The target is a regulatory GntR family protein from Micromonospora.

Target sequence: MDNRRPPYQQVADALRAAIRDGLYAVGDRLPTVAELAEQYGVAKMTVQRALADLRAEDLIVSWQGRGTFVRSRSGETDAASTTVHDEIMKRLDSMHDELARLDERLRRLEGGPAS

Starting nanobody, numbered sequentially along the chain: QVQLVESGGGLVQAGDSLRLSCAASGLTFSLSPVGWFRQAPGREREFVASIGPSGITNYGTDSVKGRFAISRDNAKNTMYLQMNSLKPEDTAVYYCAALAMLPGLPPGDYWGQGTQVTVSS

Predicted starting complex, target first:
């Protein structure tokens, strides 16, 4: 392995290989940017740049407030990857709907004119 | 330095079980994805199972699912592969692997020396 490459490329290459080899499963959550930076001895910006490359290749996906997850082993969307993505989105929509229903029930209980 | 040491291989009969262990040192094990690969003579190395830092598992083929179970013990820096209902086609050298990226070392996957599993009919 050529250690003269920029650090962000080395981080990206290592993570990419682990995803392709199956060490990271589809749906697996990556360590945080801070954890990866500490583990690898690099700046957080180096990790962020490496993750940006992997996102552009469709290998990972980030959800605000939830973390970064492995999306695909091959970096291409296929029927299996599409099905997993659809299932995740369907579950998120269901959770959102449940939270909206609970919020409406709470408002009716709290905002009743009888109090 | 990263070290991965497999143990638990051996000669068994079809239908038997074995438990492989992989002791890791020289890396932050709790943050590393780890897994098992195997290679039979004359064949390419194949993915068997992995377990990520968050505990999510992955298995290589349907024939391995339901028979093999991977687990990890972060307190002992050890991962395990429980292999049940072994078949002659499971005969291979089994390698543990981990992703490591440490200052002063090449980043990437590190491998153990392998442990032989032989399943006779």
């Amino acid at each position: 392995m050529d250690n003269r490459r920029p650090p962000y490329q080395q981080v990206a290459d290592a993570l990419r290989a682990a995803i392709r080899d199956g060490l990271y499963a589809v749906g697996d959550r990556l360590p945080t940017v801070a954890e990866l930076a500490e583990q690898y001895g690099v700046a957080k910006m180096t990790v962020q740049r490496a993750l940006a490359d992997l996102r552009a290749e469709d290998l990972i996906v980030s959800w605000q407030g939830r973390g970064t997850f492995v999306r695909s082993r091959s970096g291409e969307t296929d029927a299996a990857s599409t099905t997993v993505h659809d299932e995740i989105m369907k579950r998120l929509d269901s959770m959102h709907d449940e939270l909206a229903r609970l919020d409406e029930r709470l408002r009716r209980l709290e905002g009743g004119p009888a109090s | 330095q990263v070290q991965l040491v497999e143990s638990g291989g051996g000669l068994v009969q079809a239908g038997d079980s074995l438990r492989l262990s992989c002791a890791a040192s020289g890396l932050t094990f709790s943050l590393s994805p780890v897994g098992w690969f195997r290679q039979a003579p004359g064949r390419e190395r194949e993915f068997v199972a992995s377990i990520g830092p968050s505990g999510i598992t992955n298995y290589g083929t349907d024939s391995v699912k339901g028979r093999f179970a991977i687990s990890r013990d972060n307190a002992k820096n050890t991962m395990y592969l429980q292999m049940n209902s072994l078949k002659p086609e499971d005969t291979a050298v089994y390698y543990c692997a981990a992703l490591a990226m440490l200052p002063g070392l090449p980043p990437g996957d590190y491998w153990g020396q392998g442990t032989q599993v032989t399943v006779s009919s």

Every structure and outcome here reflects a computational view of the interface, and none is a laboratory measurement.

The first step combines P33F, S50T and A98V, and versus the starting nanobody it is predicted to bind far worse. Originally, the binder's Pro33 in CDR1 rests on target Leu23 and Tyr24, Ser50 in CDR2 hydrogen-bonds to the backbone of target Gly22, and Ala98 in CDR3 grazes Leu23. The variant has no reliable placement on the target. Three larger side chains may crowd the area around Leu23, though their effects cannot be separated. The starting design remains the parent sequence, which is replaced only when a step improves on it.

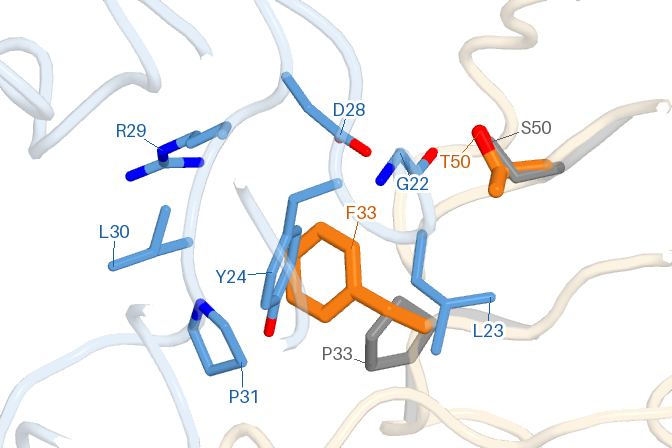
P33F and S50T overlaid on the parent pose near target Gly22, Leu23 and Tyr24, with old side chains in gray, new ones in orange and target residues in blue. The close-ups each come from a single predicted structure, whose polar contacts are dashed; some don't hold up in repeat predictions, and the text doesn't count them.

Next the binder takes G52L and L99A; predicted affinity decreases relative to the parent sequence. Leu99 in CDR3 covers Ala14 and Ala18 on a target helix, whereas alanine only brushes Ala18 and Leu23. The new Leu52 in CDR2 reaches target Tyr24, but the binder shifts, gaining some contacts while losing others, including the Ser50 hydrogen bond. Lost hydrophobic packing, added bulk or both could be responsible.

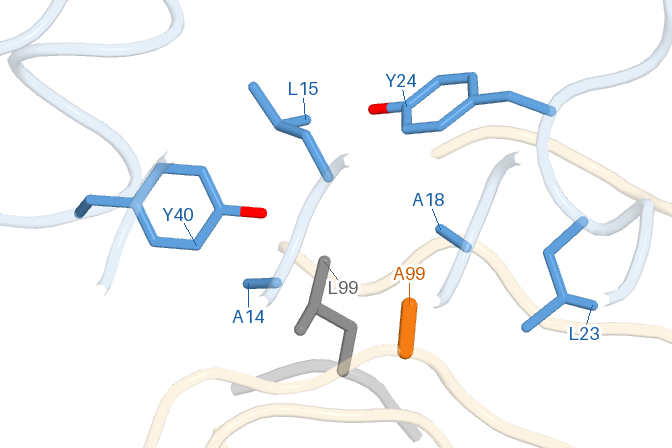
L99A beside target Ala14, Ala18 and Leu23.

Following G35W, S54M and L99K, the modelled complex shows severely impaired binding. In the parent, binder Gly35 skims target Leu23, Ser54 hydrogen-bonds to target Asp28, and Leu99 lies on the helix alanines. No dependable pose emerges for the variant. Each change is a plausible culprit: tryptophan needs much more room, methionine lacks the hydroxyl, and lysine brings a charge to a nonpolar patch.

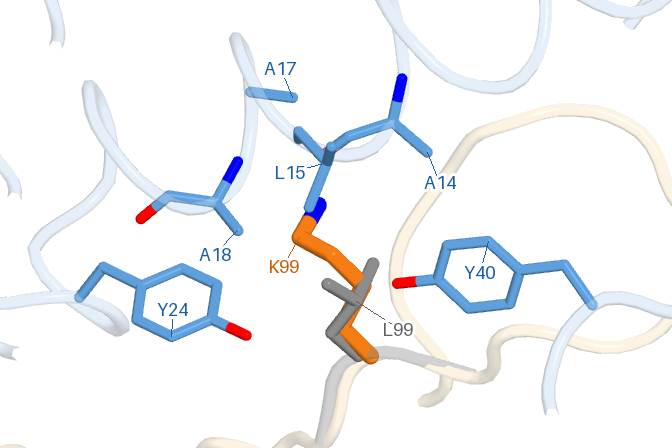
L99K overlaid on the parent pose, with target Ala14, Ala18 and Tyr24.

Versus the parent sequence, S54N alone is predicted to bind far worse. The serine's hydrogen bond links CDR2 to target Asp28, and with asparagine the whole binder's position becomes uncertain. Asparagine can also donate hydrogen bonds, so polarity is apparently not enough. Serine's short reach or its effect on loop shape may matter.

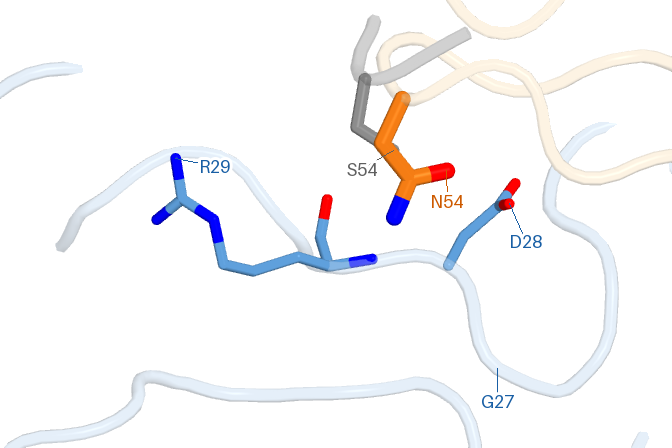
S54N next to target Gly27, Asp28 and Arg29.

With S54R, I56E and M101N on the binder, computed affinity falls steeply relative to the parent sequence. Binder Ser54 and Ile56 both meet target Asp28 beforehand, while Met101 in CDR3 lies against target Val11, Ala14 and Tyr40. The new contacts cannot be read with confidence. Glutamate might repel Asp28 and asparagine might suit the nonpolar patch poorly, but losing Ser54 could be sufficient.

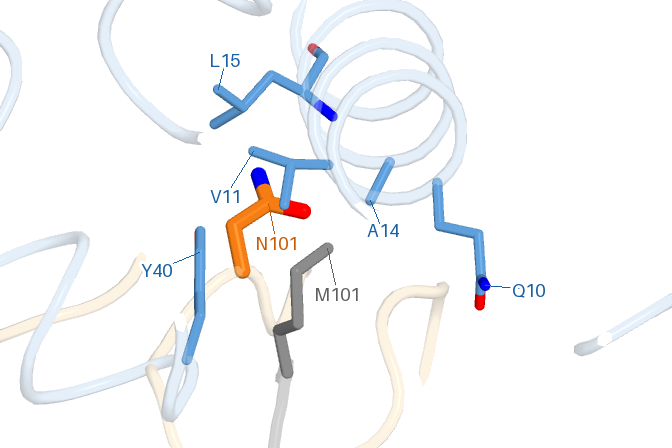
M101N overlaid on the parent pose, among target Val11, Ala14 and Tyr40.

After S50D and S54F, the complex is predicted to show much weaker binding. These changes remove the two CDR2 hydroxyls that bond to target Gly22 and Asp28, and no convincing arrangement replaces the old one. Neither a charged aspartate nor a phenylalanine side chain can donate a hydrogen bond, which may explain the loss.

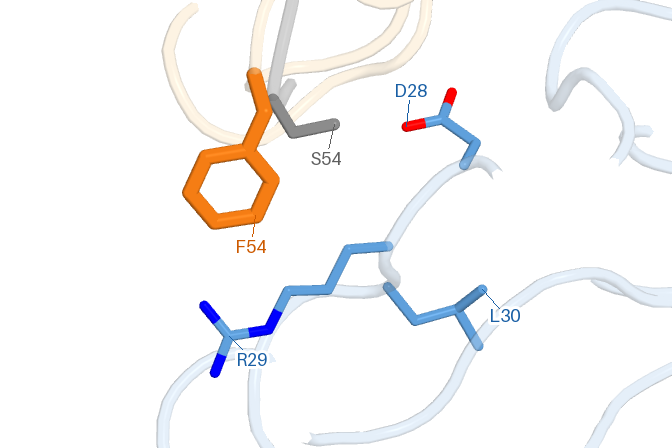
S54F overlaid on the parent pose, near target Asp28, Arg29 and Leu30.

Compared with the parent sequence, N58S is predicted to bind better. Asn58 in CDR2 sits against target Ala25. Serine keeps that contact and adds a hydrogen bond to target Arg73, while binder Ala97 comes to rest on target Leu23. The shorter side chain probably puts its oxygen where the arginine can reach it. N58S joins the parent sequence.

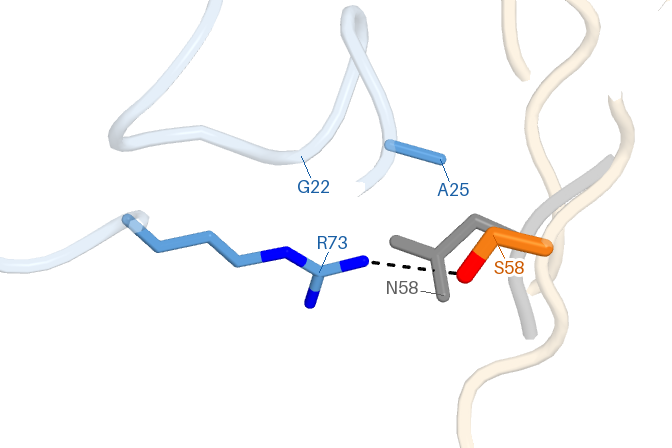
N58S with target Gly22, Ala25 and Arg73.

The binder then takes L31N; expected affinity drops sharply relative to the parent sequence. Leu31 in CDR1 leans on target Gln39, and the asparagine variant cannot be placed reliably. The change swaps a nonpolar side chain for a polar one of similar size, but that contact alone does not explain so large an effect.

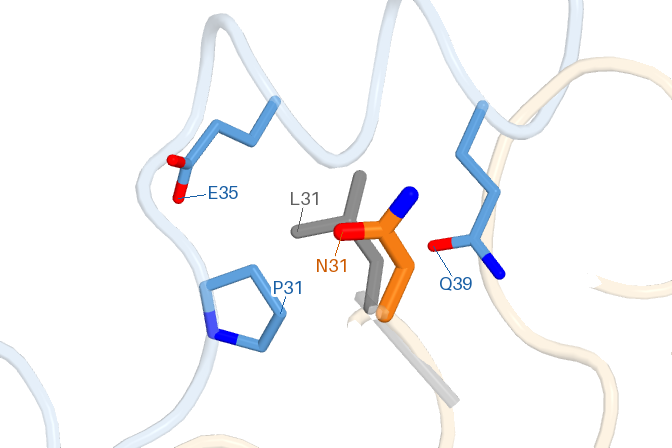
L31N overlaid on the parent pose, near target Pro31, Glu35 and Gln39.

Following L31N, M101L and L102N, the modelled complex shows greatly impaired binding. In the parent, binder Met101 contacts target Val11 and Leu15, while Leu31 meets target Gln39 and Leu102 just grazes it. The variant's pose is uncertain. A branched leucine may fit less easily than flexible methionine, but L31N already does this badly alone, so little can be concluded about its companions.

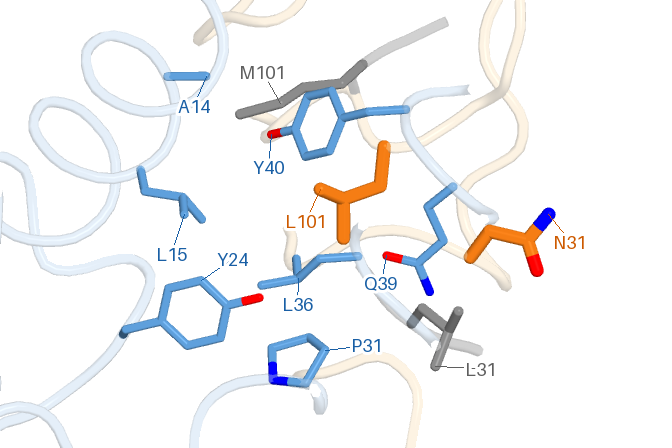
M101L and L31N with target Leu15, Gln39 and Tyr40.

Against the parent sequence, the combination of L31N, L102N and D109E is predicted to bind better. Both new asparagines only brush target Gln39. In CDR3, Asp109 touches target Leu23, and the longer glutamate extends that packing to Ala17 and Asp21, although its negative charge remains close to that of Asp21. Binder Ala100 gains a backbone hydrogen bond to target Tyr40, Met101 trades target Val11 and Leu15 for Gln39, and Ala97 leaves Leu23.

All three changes are carried forward. The effect of L31N evidently depends on its company. Glutamate's reach and the rearranged CDR3 contacts may compensate for it, but no single change can be given the credit.

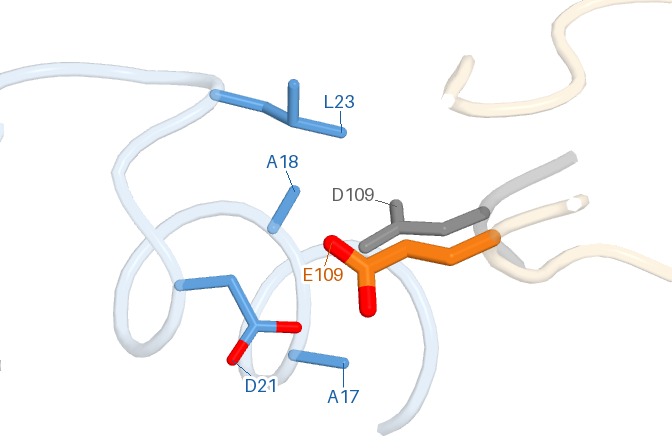
D109E beside target Ala17, Asp21 and Leu23.

With I56V and P107A on the binder, predicted affinity is far below that of the parent sequence. Ile56 by now makes only glancing contact with target Asp28, whereas Pro107 in CDR3 nestles against target Met1, Gln10 and Tyr40. The variant finds no clear binding position. The proline has more contact to lose, making it the likelier cause, though this step does not isolate it.

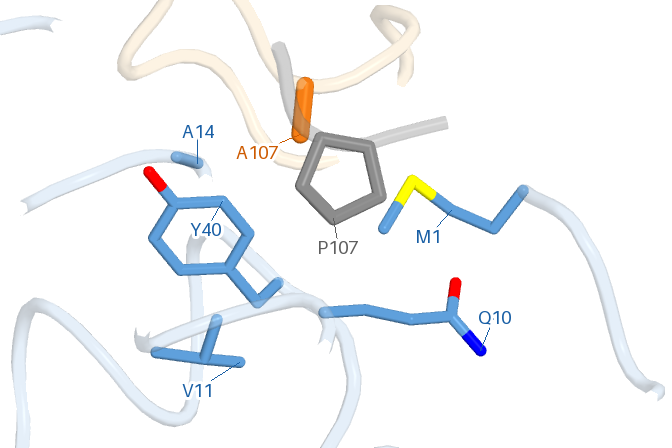
P107A near target Met1, Gln10 and Tyr40.

After P33Y and P107Y, the complex shows much poorer computed binding. The two binder prolines occupy separate patches, Pro33 on target Leu23 and Tyr24, and Pro107 on target Met1, Gln10 and Tyr40. With tyrosines there is no trustworthy pose. The large rings may not fit, and both loops lose proline's restraint on the backbone.

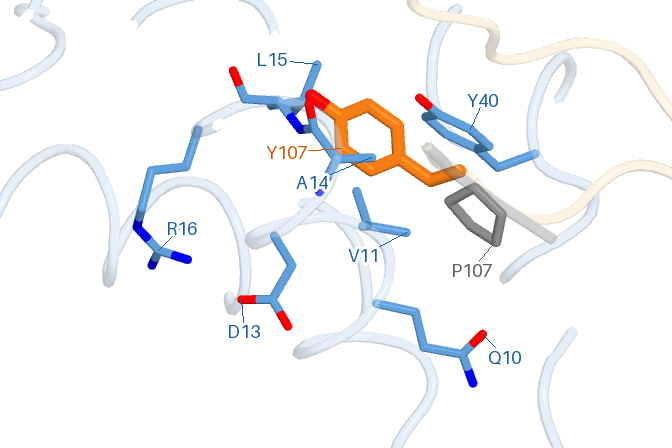
P107Y overlaid on the parent pose, with target Gln10, Ala14 and Tyr40.

Versus the parent sequence, G52S with T57A is predicted to bind better. Neither CDR2 position keeps a consistent contact with the target before or after, so the contacts do not explain the gain. An indirect effect on loop shape is possible, since serine allows less backbone freedom than glycine. Both changes enter the parent sequence.

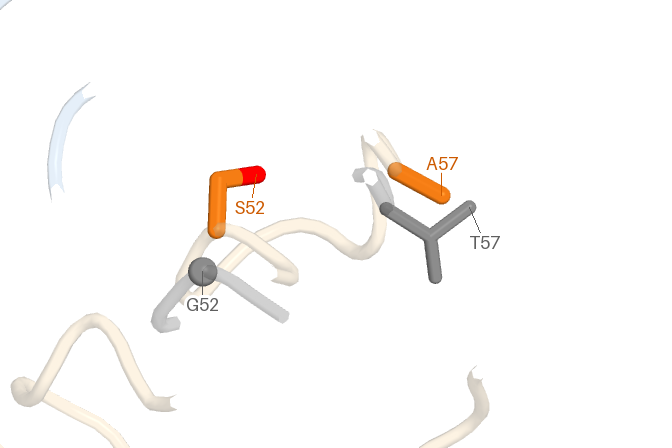
G52S and T57A, with no target residue close enough to be drawn.

The binder next takes P107A by itself; modelled affinity decreases steeply relative to the parent sequence. Pro107 lies against target Gln10 and Tyr40, and alanine leaves the binder without a well-defined pose. This time the proline is isolated as the cause, probably because its ring supplies both a packing surface and a fixed bend in CDR3.

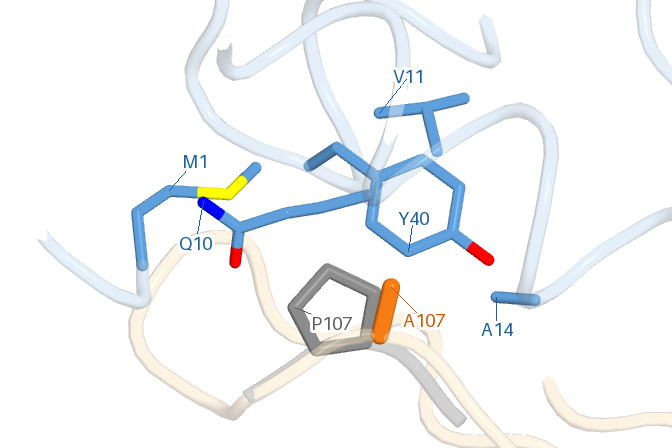
P107A overlaid on the parent pose, near target Gln10, Ala14 and Tyr40.

Following N31D, S50D and L99F, the complex is predicted to show severely impaired binding. In the parent, binder Asn31 meets target Gln39, Ser50 bonds to Gly22, and Leu99 covers Ala14, Ala18 and Tyr24. The variant sits in a different pose: Asp31 touches target Val26, Asp50 forms salt bridges with target Arg29 and Arg66, and Phe99 lies on target Val61, Ser62 and Trp63. Attractive as these contacts look, they apparently do not make up for leaving the original site.

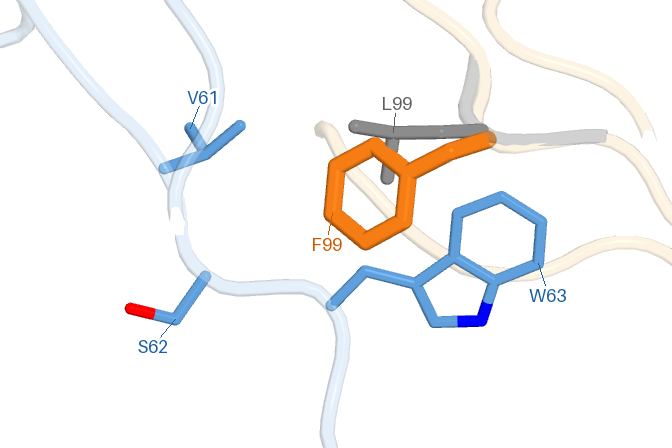
L99F with the parent binder overlaid on the new pose, beside target Val61, Ser62 and Trp63.

Compared with the parent sequence, P33I is expected to bind far worse. Binder Pro33 fits against target Leu23 and Tyr24, and the isoleucine variant has no reliable placement. Isoleucine is thoroughly hydrophobic, so the position seems to need proline's compact shape or backbone constraint. That reading also fits the earlier phenylalanine and tyrosine variants.

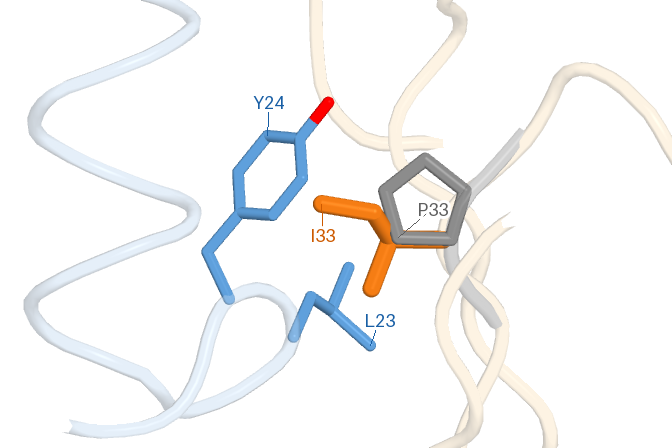
P33I overlaid on the parent pose, against target Leu23 and Tyr24.

With S50K and G108L on the binder, predicted affinity falls far below that of the parent sequence. Ser50 bonds to the target's Gly22 backbone and touches Leu23, while Gly108 in CDR3 skims target Ala14. Where the variant would sit is unclear. Lysine may be too long for the serine's space, and leucine may crowd the helix or distort the loop.

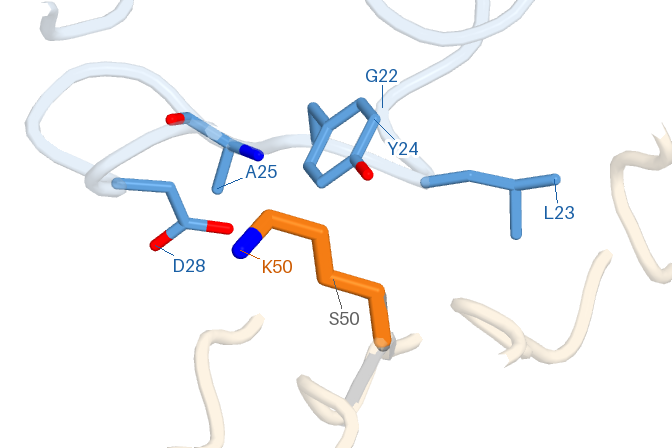
S50K overlaid on the parent pose, near target Gly22, Leu23 and Tyr24.

After P107T, the modelled complex shows much weaker binding. The binder proline's packing against target Gln10 and Tyr40 gives way to an uncertain pose. Threonine is closer to proline in size than alanine is, yet it also fails, suggesting that the ring itself matters.

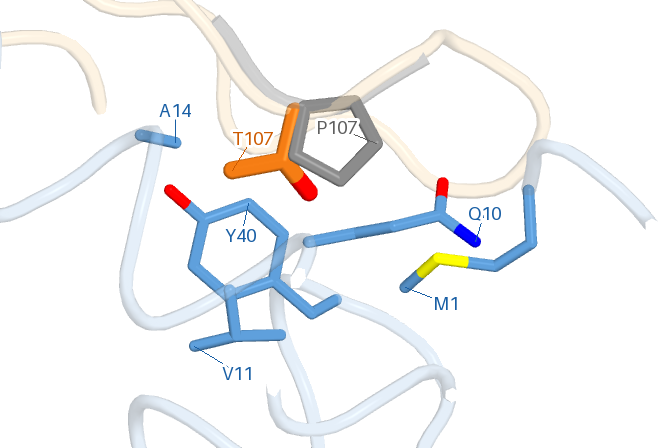
P107T overlaid on the parent pose, with target Gln10, Ala14 and Tyr40.

The best design overall carries L31N, G52S, T57A, N58S, L102N and D109E. It is predicted to bind far better than the starting nanobody, with a confidently modelled interface.

Final sequence: QVQLVESGGGLVQAGDSLRLSCAASGLTFSNSPVGWFRQAPGREREFVASISPSGIASYGTDSVKGRFAISRDNAKNTMYLQMNSLKPEDTAVYYCAALAMNPGLPPGEYWGQGTQVTVSS

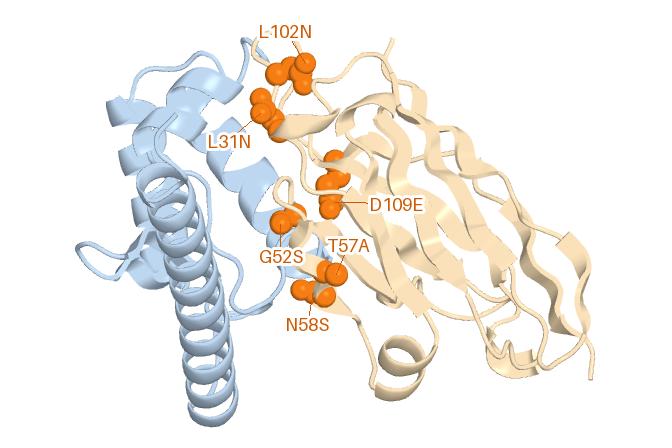
The whole final complex, with the target in pale blue, the binder in pale orange and the side chains that differ from the start as orange spheres.

The predictions favor a binder that fits closely around two neighboring parts of this target. At the loop from Gly22 to Tyr24, the binder uses Pro33, Ser50 and Ala97, along with framework residues Phe37 and Phe47. On the helices, binder Leu99 covers Ala14 and Ala18, Pro107 meets Gln10 and Tyr40, and Met101 and Pro103 lie against Gln39 and Tyr40, supported by the backbone hydrogen bond from Ala100.

Single changes give the clearest preferences: proline at binder positions 33 and 107, serine at 58, and serine at 54, although neither serine is among the final design's main contacts. Combined changes more tentatively favor a small hydrogen-bond donor at 50, leucine at 99 and methionine at 101. Asn31, Asn102 and Glu109 are supported only as a group, as are Ser52 and Ala57. The predictions argue against replacing Pro33 or Pro107, making L31N on its own, or adding bulk or charge at positions 50, 54 and 99.